Interviewer: Our target is a LisH domain-containing protein from Tritrichomonadida: MEFLTGFIQSTQQSVVDGAQELAEEKNIKQKIFNEAQEYAQLIANHIKNPDSKPPPEFPPLPLDTDNDLIEYYFVLDFLESIGLKFSPTIFRYETQRTNEFVDRAFIRDSLNLRSYDKTPLLVQLIEEIRKSQEK

The starting binder is an antibody Fv: VH: EVQLLESGGGLVQPGGSLRLSCAASGFTSNDKVLAWVRQAPGKGLEWVSLLRVDFDQIYYADSVKGRFTISRDNSKNTLFLQMNRLRVEDTAVYFCVRRSYIHGRSNFLWGRGTLVTVSS VL: DIQMTQSPSTLSASVGDRVTMTCRASQTINNELAWYQQKPGKAPKLLIYQASRLHSGIPSRFSGSGSGTEFTLTISSLQPDDVATYYCQQDIRGYTFGLGTKVEIK

Backbone model:
């Protein structure tokens, strides 16, 4: 009797300890998730209605050179091309460029890539690199 | 302010030739496209030729292909349009156009134009 | 080649009116469209590039919209200084222009 009782109590305490650790980890994850969701909601609301509560400001991304802009446009084009719902909007907002969209003419004139179709810029760049490697 | 100045226009008979020049203060690495655009009296704008500077790619409108030649004098920042076998329908004001990107933003700079009249 | 169709060819409006004109491309040009204003005896002046981006120094009453094949230039409140001919231009393959929309004051 005492051996079984002690075994059962020890096992029950181990389960309680594991459940407490998991609950604490889950509370932290839920808090982080809730904060991220609230922040995304503020961004989306402000973009749709500029009179609404603004989200916290981010430091502006310095885009001082042509190469900086090229990098920005490639990333933005990629995020849009794979169909992400929120990432392009959040990316614009975190970089303080909420009205920005990919300038394909600038890319065409800078890198000799195509502006006349919607082929993603990274796909075009990979095609050119592979073409130069083959011949 | 940067200005483009066209010259070389005038009166010429059909079949004749003219060479247009466009002087610009300081072509820079920001200058990506150099072009000629024309406007016949009382008509709209018509693209003639362009040069994509960084890639030495040249394009002509079908109406002038084989008769007109765009070129550039690298040492003097001057754009040229050699016009041969001129026709009455080539009568127009010819504009020099420069496309640049200033702080990453597109800018189209236009000259004042030079008149070419092709008449018997 | 890409053809640009503008309408209307002529537009009359009163000072203060909202004015809208359209440009249609014969094939998709994404957003690679510019709008120009031209007054008699003057060179064209860039208003809008990339379909909707206002050029530096252009009054905010001018705006552009559209993508693909259909584009619109809007003047939110027509001013006497806005009397001009307006051209759209695609810049993907060459620089094809529309025939223009002439804007007049009634």
């Amino acid at each position: 009797m005492e051996f079984l009782t002690g075994f059962i109590q020890s096992t029950q305490q181990s389960v309680v300890d594991g459940a407490q650790e998991l609950a604490e980890e889950k509370n932290i994850k839920q808090k982080i998730f809730n904060e991220a969701q609230e922040y995304a909601q503020l961004i989306a609301n402000h973009i749709k209605n500029p009179d609404s509560k603004p989200p916290p400001e981010f430091p502006p991304l310095p885009l001082d050179t042509d190469n900086d802009l090229i990098e920005y446009y490639f990333v933005l084009d990629f995020l849009e091309s794979i169909g992400l719902k929120f990432s392009p909007t959040i990316f614009r907002y975190e970089t303080q460029r909420t009205n920005e969209f990919v300038d394909r003419a600038f890319i065409r004139d800078s890198l000799n890539l195509r502006s006349y179709d919607k082929t993603p810029l990274l796909v075009q760049l990979i095609e050119e690199i592979r073409k130069s490697q083959e011949k | 302010e940067v200005q483009l100045l066209e010259s070389g226009g005038g009166l010429v008979q059909p079949g004749g030739s003219l060479r247009l020049s466009c002087a610009a203060s300081g072509f820079t690495s920001n200058d990506k496209v150099l072009a000629w655009v024309r406007q016949a009296p009382g008509k709209g704008l018509e693209w003639v030729s362009l040069l994509r500077v960084d890639f030495d790619q040249i394009y002509y409108a079908d109406s002038v292909k084989g008769r007109f030649t765009i070129s550039r004098d690298n040492s003097k920042n001057t754009l040229f349009l050699q016009m041969n076998r001129l026709r009455v329908e080539d009568t127009a004001v010819y504009f020099c156009v420069r496309r640049s990107y200033i702080h990453g933003r597109s800018n189209f700079l236009w000259g004042r134009g030079t008149l070419v009249t092709v008449s018997s | 080649d890409i053809q640009m169709t503008q309408s209307p060819s002529t537009l009359s409006a009163s000072v203060g009116d909202r004015v809208t004109m359209t440009c249609r491309a014969s094939q998709t040009i994404n957003n690679e469209l510019a709008w120009y204003q031209q007054k008699p005896g003057k060179a064209p002046k860039l208003l809008i590039y990339q379909a909707s981006r206002l050029h530096s120094g252009i009054p905010s009453r001018f705006s552009g919209s559209g993508s693909g094949t259909e584009f619109t230039l809007t003047i939110s409140s027509l001013q006497p200084d806005d009397v001009a001919t307006y051209y759209c231009q695609q810049d993907i393959r060459g620089y094809t222009f529309g025939l223009g929309t002439k804007v007049e004051i009634k």

Where do they meet?

Designer: Around the target's helical residues A105, F106, R108 and D109, flanked by loops carrying F101 on one side and N112 and Y116 on the other. Every structure and binding outcome here is computed, not measured. HC and LC mark the binder's heavy and light chains, and numbering is sequential along each chain.

Interviewer: In the first round, will HC D54K/LC R93H let the binder engage the target more strongly?

Designer: No, less strongly, by prediction. HC D54 grazes target D109, and LC R93 rests against target Y116. The variant cannot be placed reliably, so neither mutation can be singled out. The start remains the running best.

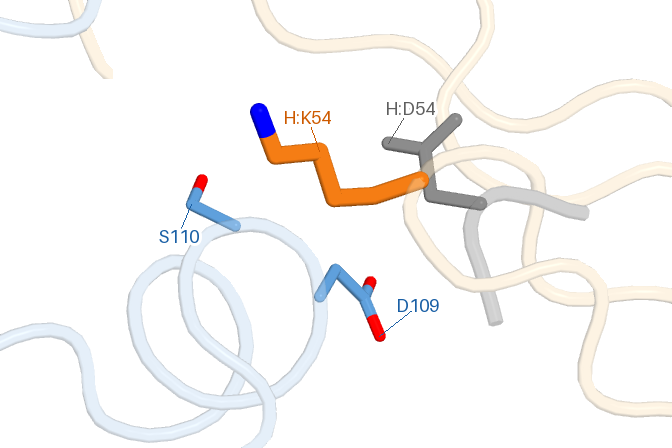
HC D54K near target D109 and S110, with the old side chain gray, the new one orange and target residues blue. Only one of the repeated predictions is pictured each time, with dashes for its possible hydrogen bonds; a bond that most other predictions lack is treated as absent in the text.

Interviewer: If HC K32W/LC N30K were built, would it beat the running best?

Designer: Probably not; it is predicted to fall far short. HC K32 lies against target D109, while LC N30 hydrogen-bonds to the backbone of target S115 and D117. Larger side chains may disrupt either patch, but no dependable pose shows how.

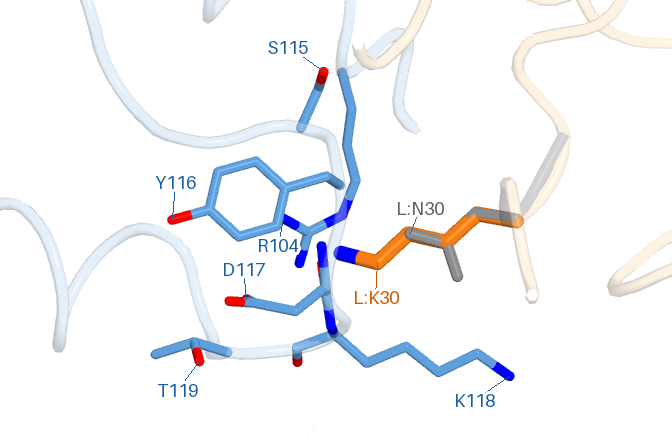
LC N30K, overlaid on the earlier pose, near target R104 and S115 through T119.

Interviewer: What would you expect from HC R99H?

Designer: Expect roughly unchanged binding. The arginine sits near the like charge of target R108, whereas histidine just brushes target D109. Any relief may be offset elsewhere, as light-chain contacts both form and disappear. The mutation is not kept.

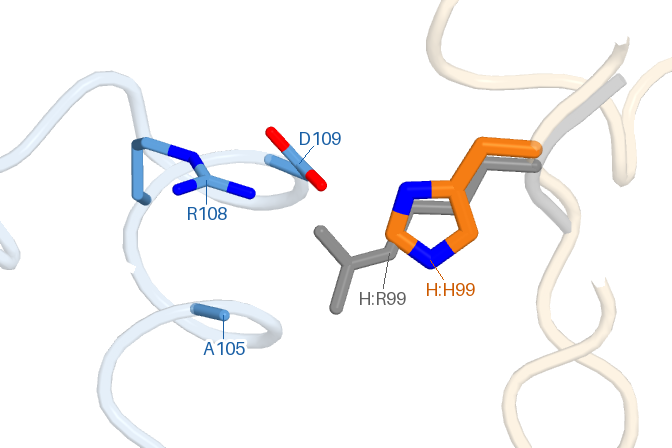
HC R99H beside target A105, R108 and D109.

Interviewer: Does HC Y101T/LC S52Y bind more tightly than the running best?

Designer: No, far less tightly in the prediction, with no convincing placement. HC Y101 lies against target F106 and hydrogen-bonds to target D109 and the A105 backbone. Threonine probably cannot span that patch, though enlarging LC S52, which skims target F101, could also hurt.

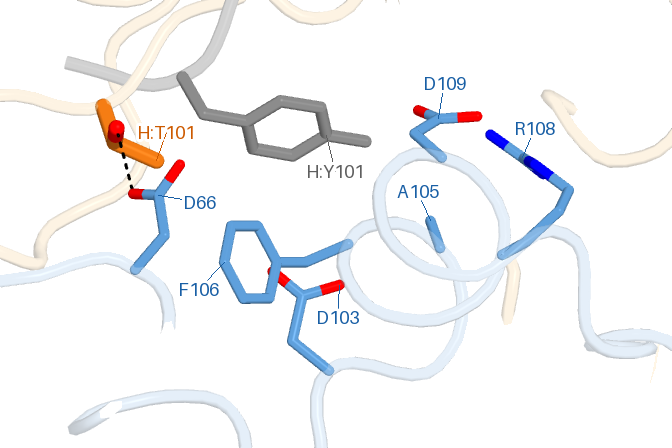
HC Y101T among target residues including A105, F106 and D109.

Interviewer: Will HC H103N strengthen the hold on the target?

Designer: No, modelled binding is about as strong. Both side chains only graze target L69, so there seems little to gain or lose. We stay with the starting design.

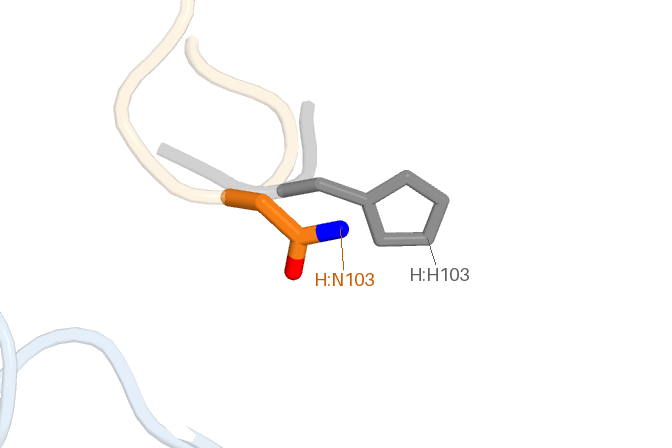
HC H103N, with no target residue close enough to draw.

Interviewer: Assuming LC D91Y were built, would it beat the running best?

Designer: Most likely, yes; predicted binding improves, and we keep it. Aspartate's salt bridge to target R108 goes, but the backbone hydrogen bond to that residue survives, and tyrosine settles against target A105. Covering that small nonpolar side chain may be worth more than the charge pair. Meanwhile, target D109 switches its salt bridge from HC R52 to HC R99.

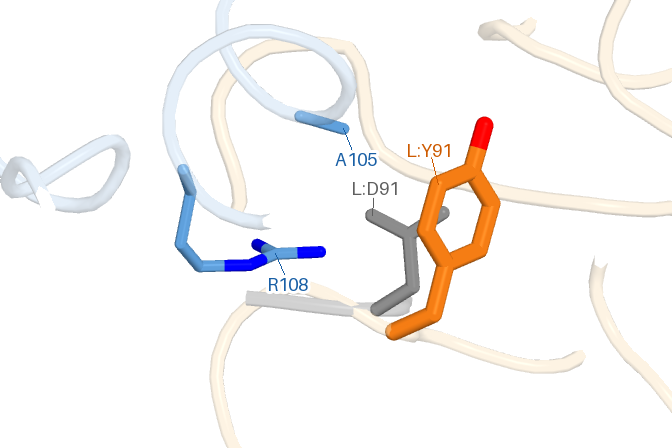
LC D91Y beside target A105 and R108.

Interviewer: What would you expect if LC E32K/LC R53H were added?

Designer: Expect much weaker binding. In the running best, LC E32 forms a salt bridge with target R108 and a hydrogen bond with target S115, while LC R53 bonds to the target's N99 backbone. Lysine plausibly repels that target arginine, but with paired mutations and no trustworthy pose, this remains an inference.

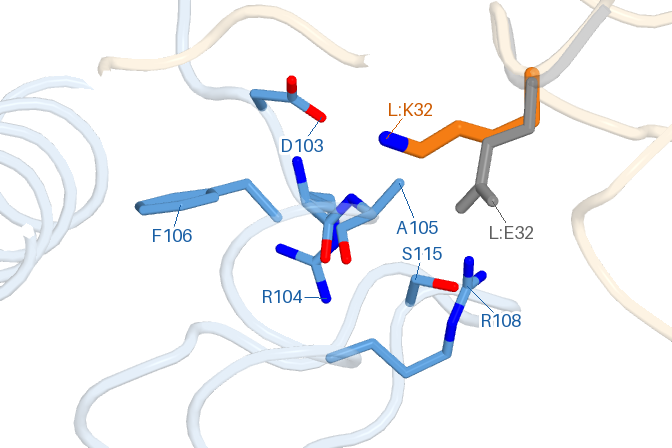
LC E32K, overlaid on the earlier pose, near target A105, R108 and S115.

Interviewer: Does the HC V33R variant bind more tightly?

Designer: No, less tightly, as computed. Valine hardly reaches target D109. Arginine makes a salt bridge there, but also approaches the positive target R108. Repulsion may outweigh the new contacts, and valine stays.

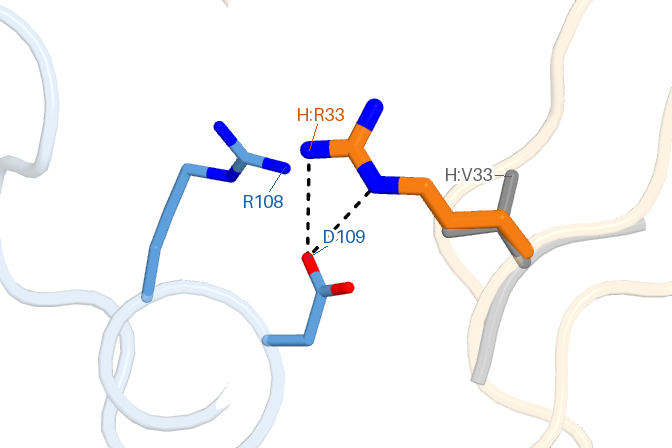
HC V33R beside target R108 and D109.

Interviewer: Will HC R52S/LC E32Q engage the target more strongly?

Designer: No, the prediction is far weaker binding, without a settled pose. HC R52 hydrogen-bonds to target N112 and the R108 backbone, which serine is probably too short to do. Glutamine removes the charge that LC E32 pairs with target R108. This round cannot separate those effects.

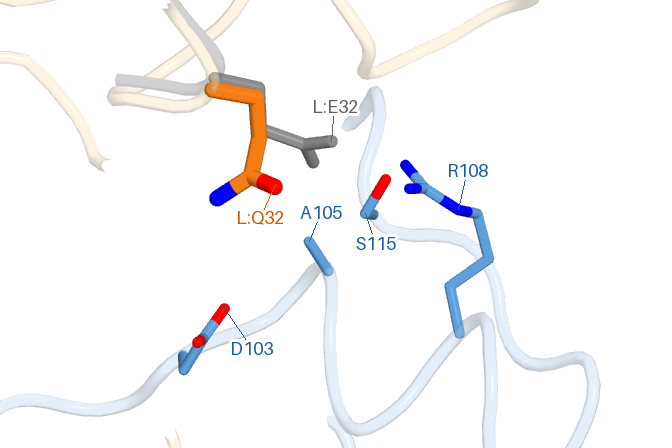
LC E32Q, overlaid on the earlier pose, near target D103, A105, R108 and S115.

Interviewer: Would HC L34M/LC Q50Y, once built, beat the running best?

Designer: Most likely, yes, according to the prediction, so both carry forward. LC Q50 lies against target D103; tyrosine keeps that contact, adds target F101, and hydrogen-bonds to the target backbone at V102 and R104. Elsewhere, HC N30 and HC K32 pick up target D66. Neither residue at HC 34 makes steady target contact, but an indirect effect is possible, so the credit belongs to the pair.

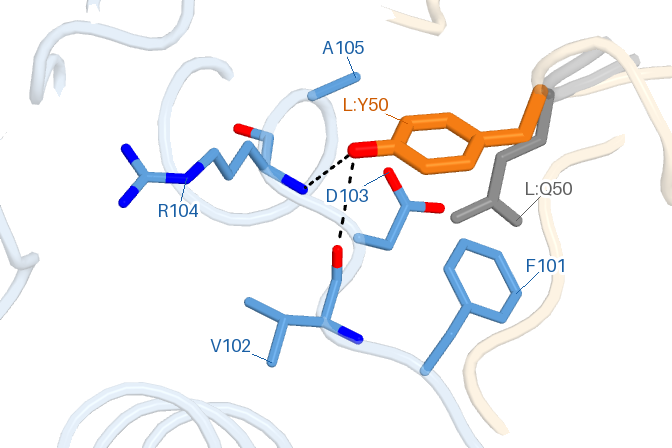
LC Q50Y alongside target F101 through A105.

Interviewer: What should we expect from HC S29D?

Designer: Expect much weaker binding. The serine has no lasting target contact, and the variant has no reliable placement, so the contacts do not explain this loss.

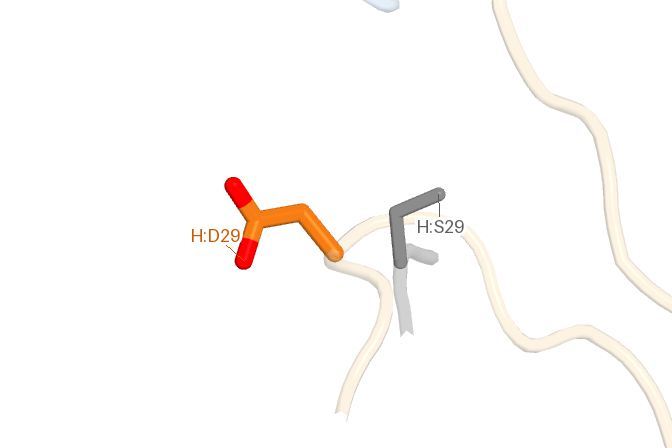
HC S29D, overlaid on the earlier pose, with no target residue close enough to draw.

Interviewer: Does LC N30M bind more tightly than the running best?

Designer: Yes, more tightly as modelled, and it is kept. At this stage asparagine hydrogen-bonds to the backbone of target S115 and Y116. Methionine instead lies along target Y116, D117 and K118. Its flexible, nonpolar side chain may suit this loop better than hydrogen bonds that must compete with water.

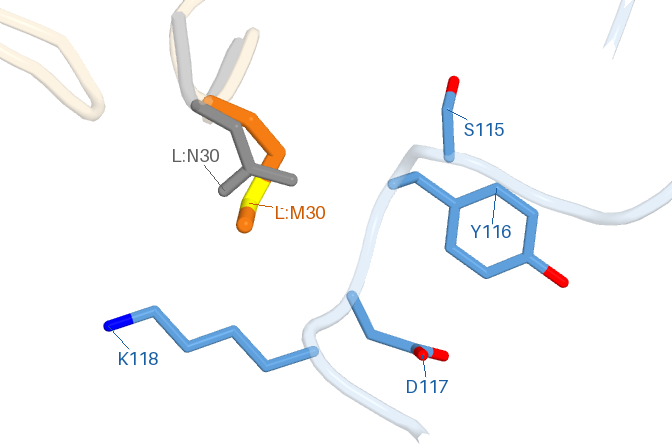
LC N30M beside target S115 through K118.

Interviewer: Will HC R52N let the binder engage more strongly?

Designer: No, far less strongly, by prediction. Arginine's hydrogen bonds to target N112 and the R108 backbone vanish, leaving asparagine only brushing target D109. HC N30 also loses its bond to target D66. As the earlier serine variant suggested, polarity without reach seems insufficient here.

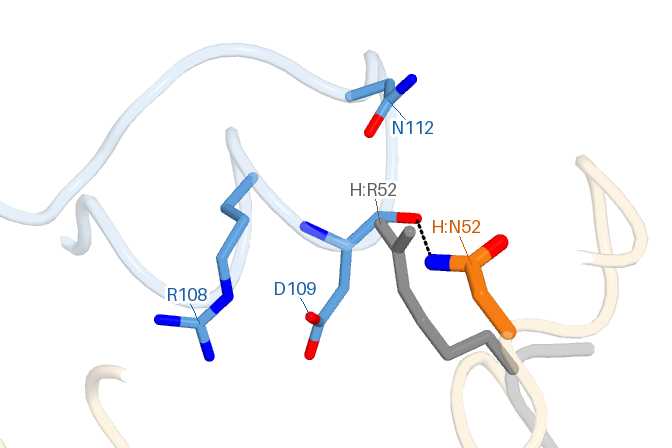
HC R52N near target R108, D109 and N112.

Interviewer: Assuming HC F55T were built, would it beat the running best?

Designer: Probably not; its computed binding falls far short. Phenylalanine spreads across target D109, S110, L111 and N112, while threonine scarcely reaches the last of these. LC M30 loses some packing too. Other heavy-chain residues gain contacts with target D109, but apparently cannot replace the ring's broad coverage.

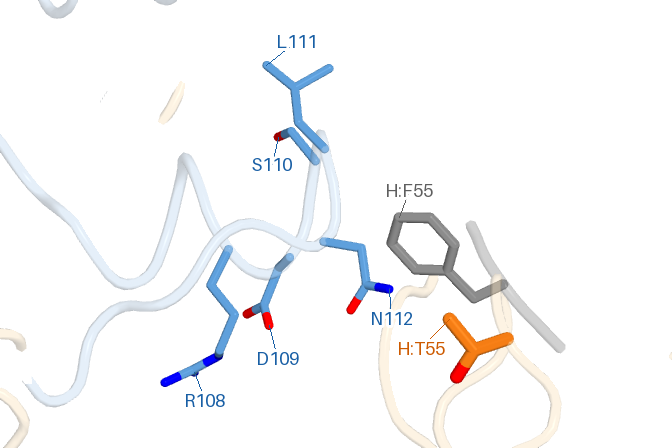
HC F55T beside target R108 through N112.

Interviewer: Which design comes out best overall?

Designer: The one carrying HC L34M/LC N30M/LC Q50Y/LC D91Y, predicted to bind far better than the start, with a confidently modelled interface: VH: EVQLLESGGGLVQPGGSLRLSCAASGFTSNDKVMAWVRQAPGKGLEWVSLLRVDFDQIYYADSVKGRFTISRDNSKNTLFLQMNRLRVEDTAVYFCVRRSYIHGRSNFLWGRGTLVTVSS VL: DIQMTQSPSTLSASVGDRVTMTCRASQTIMNELAWYQQKPGKAPKLLIYYASRLHSGIPSRFSGSGSGTEFTLTISSLQPDDVATYYCQQYIRGYTFGLGTKVEIK

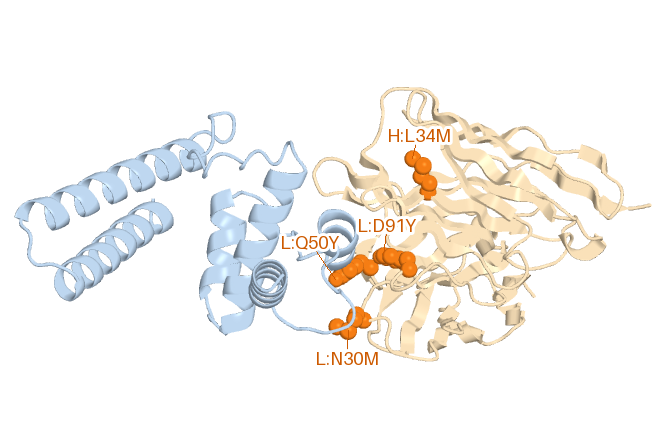
The whole final complex, with the target pale blue, the binder pale orange and side chains that differ from the start as orange spheres.

Interviewer: So what does this target want from a binder?

Designer: The predictions favor broad packing around well-placed polar contacts. For packing, that means an aromatic ring at HC 55 across target D109 through N112, tyrosine at LC 91 against target A105, and methionine at LC 30 along target Y116 through K118. They also support tyrosines at LC 50 by target F101 and at HC 101 by target F106, although those positions change only in paired mutations.

For polar contacts, they favor the long arginine at HC 52, reaching target N112 and the R108 backbone. Glutamate at LC 32 facing target R108 and lysine at HC 32 facing target D66 look worth preserving, again on paired evidence.

They argue against shortening HC R52 or HC F55, adding positive charge near target R108, or placing aspartate at HC 29. A salt bridge alone is a poor guide: HC V33R gains one and predicted binding falls, while LC D91Y gives one up and predicted binding rises.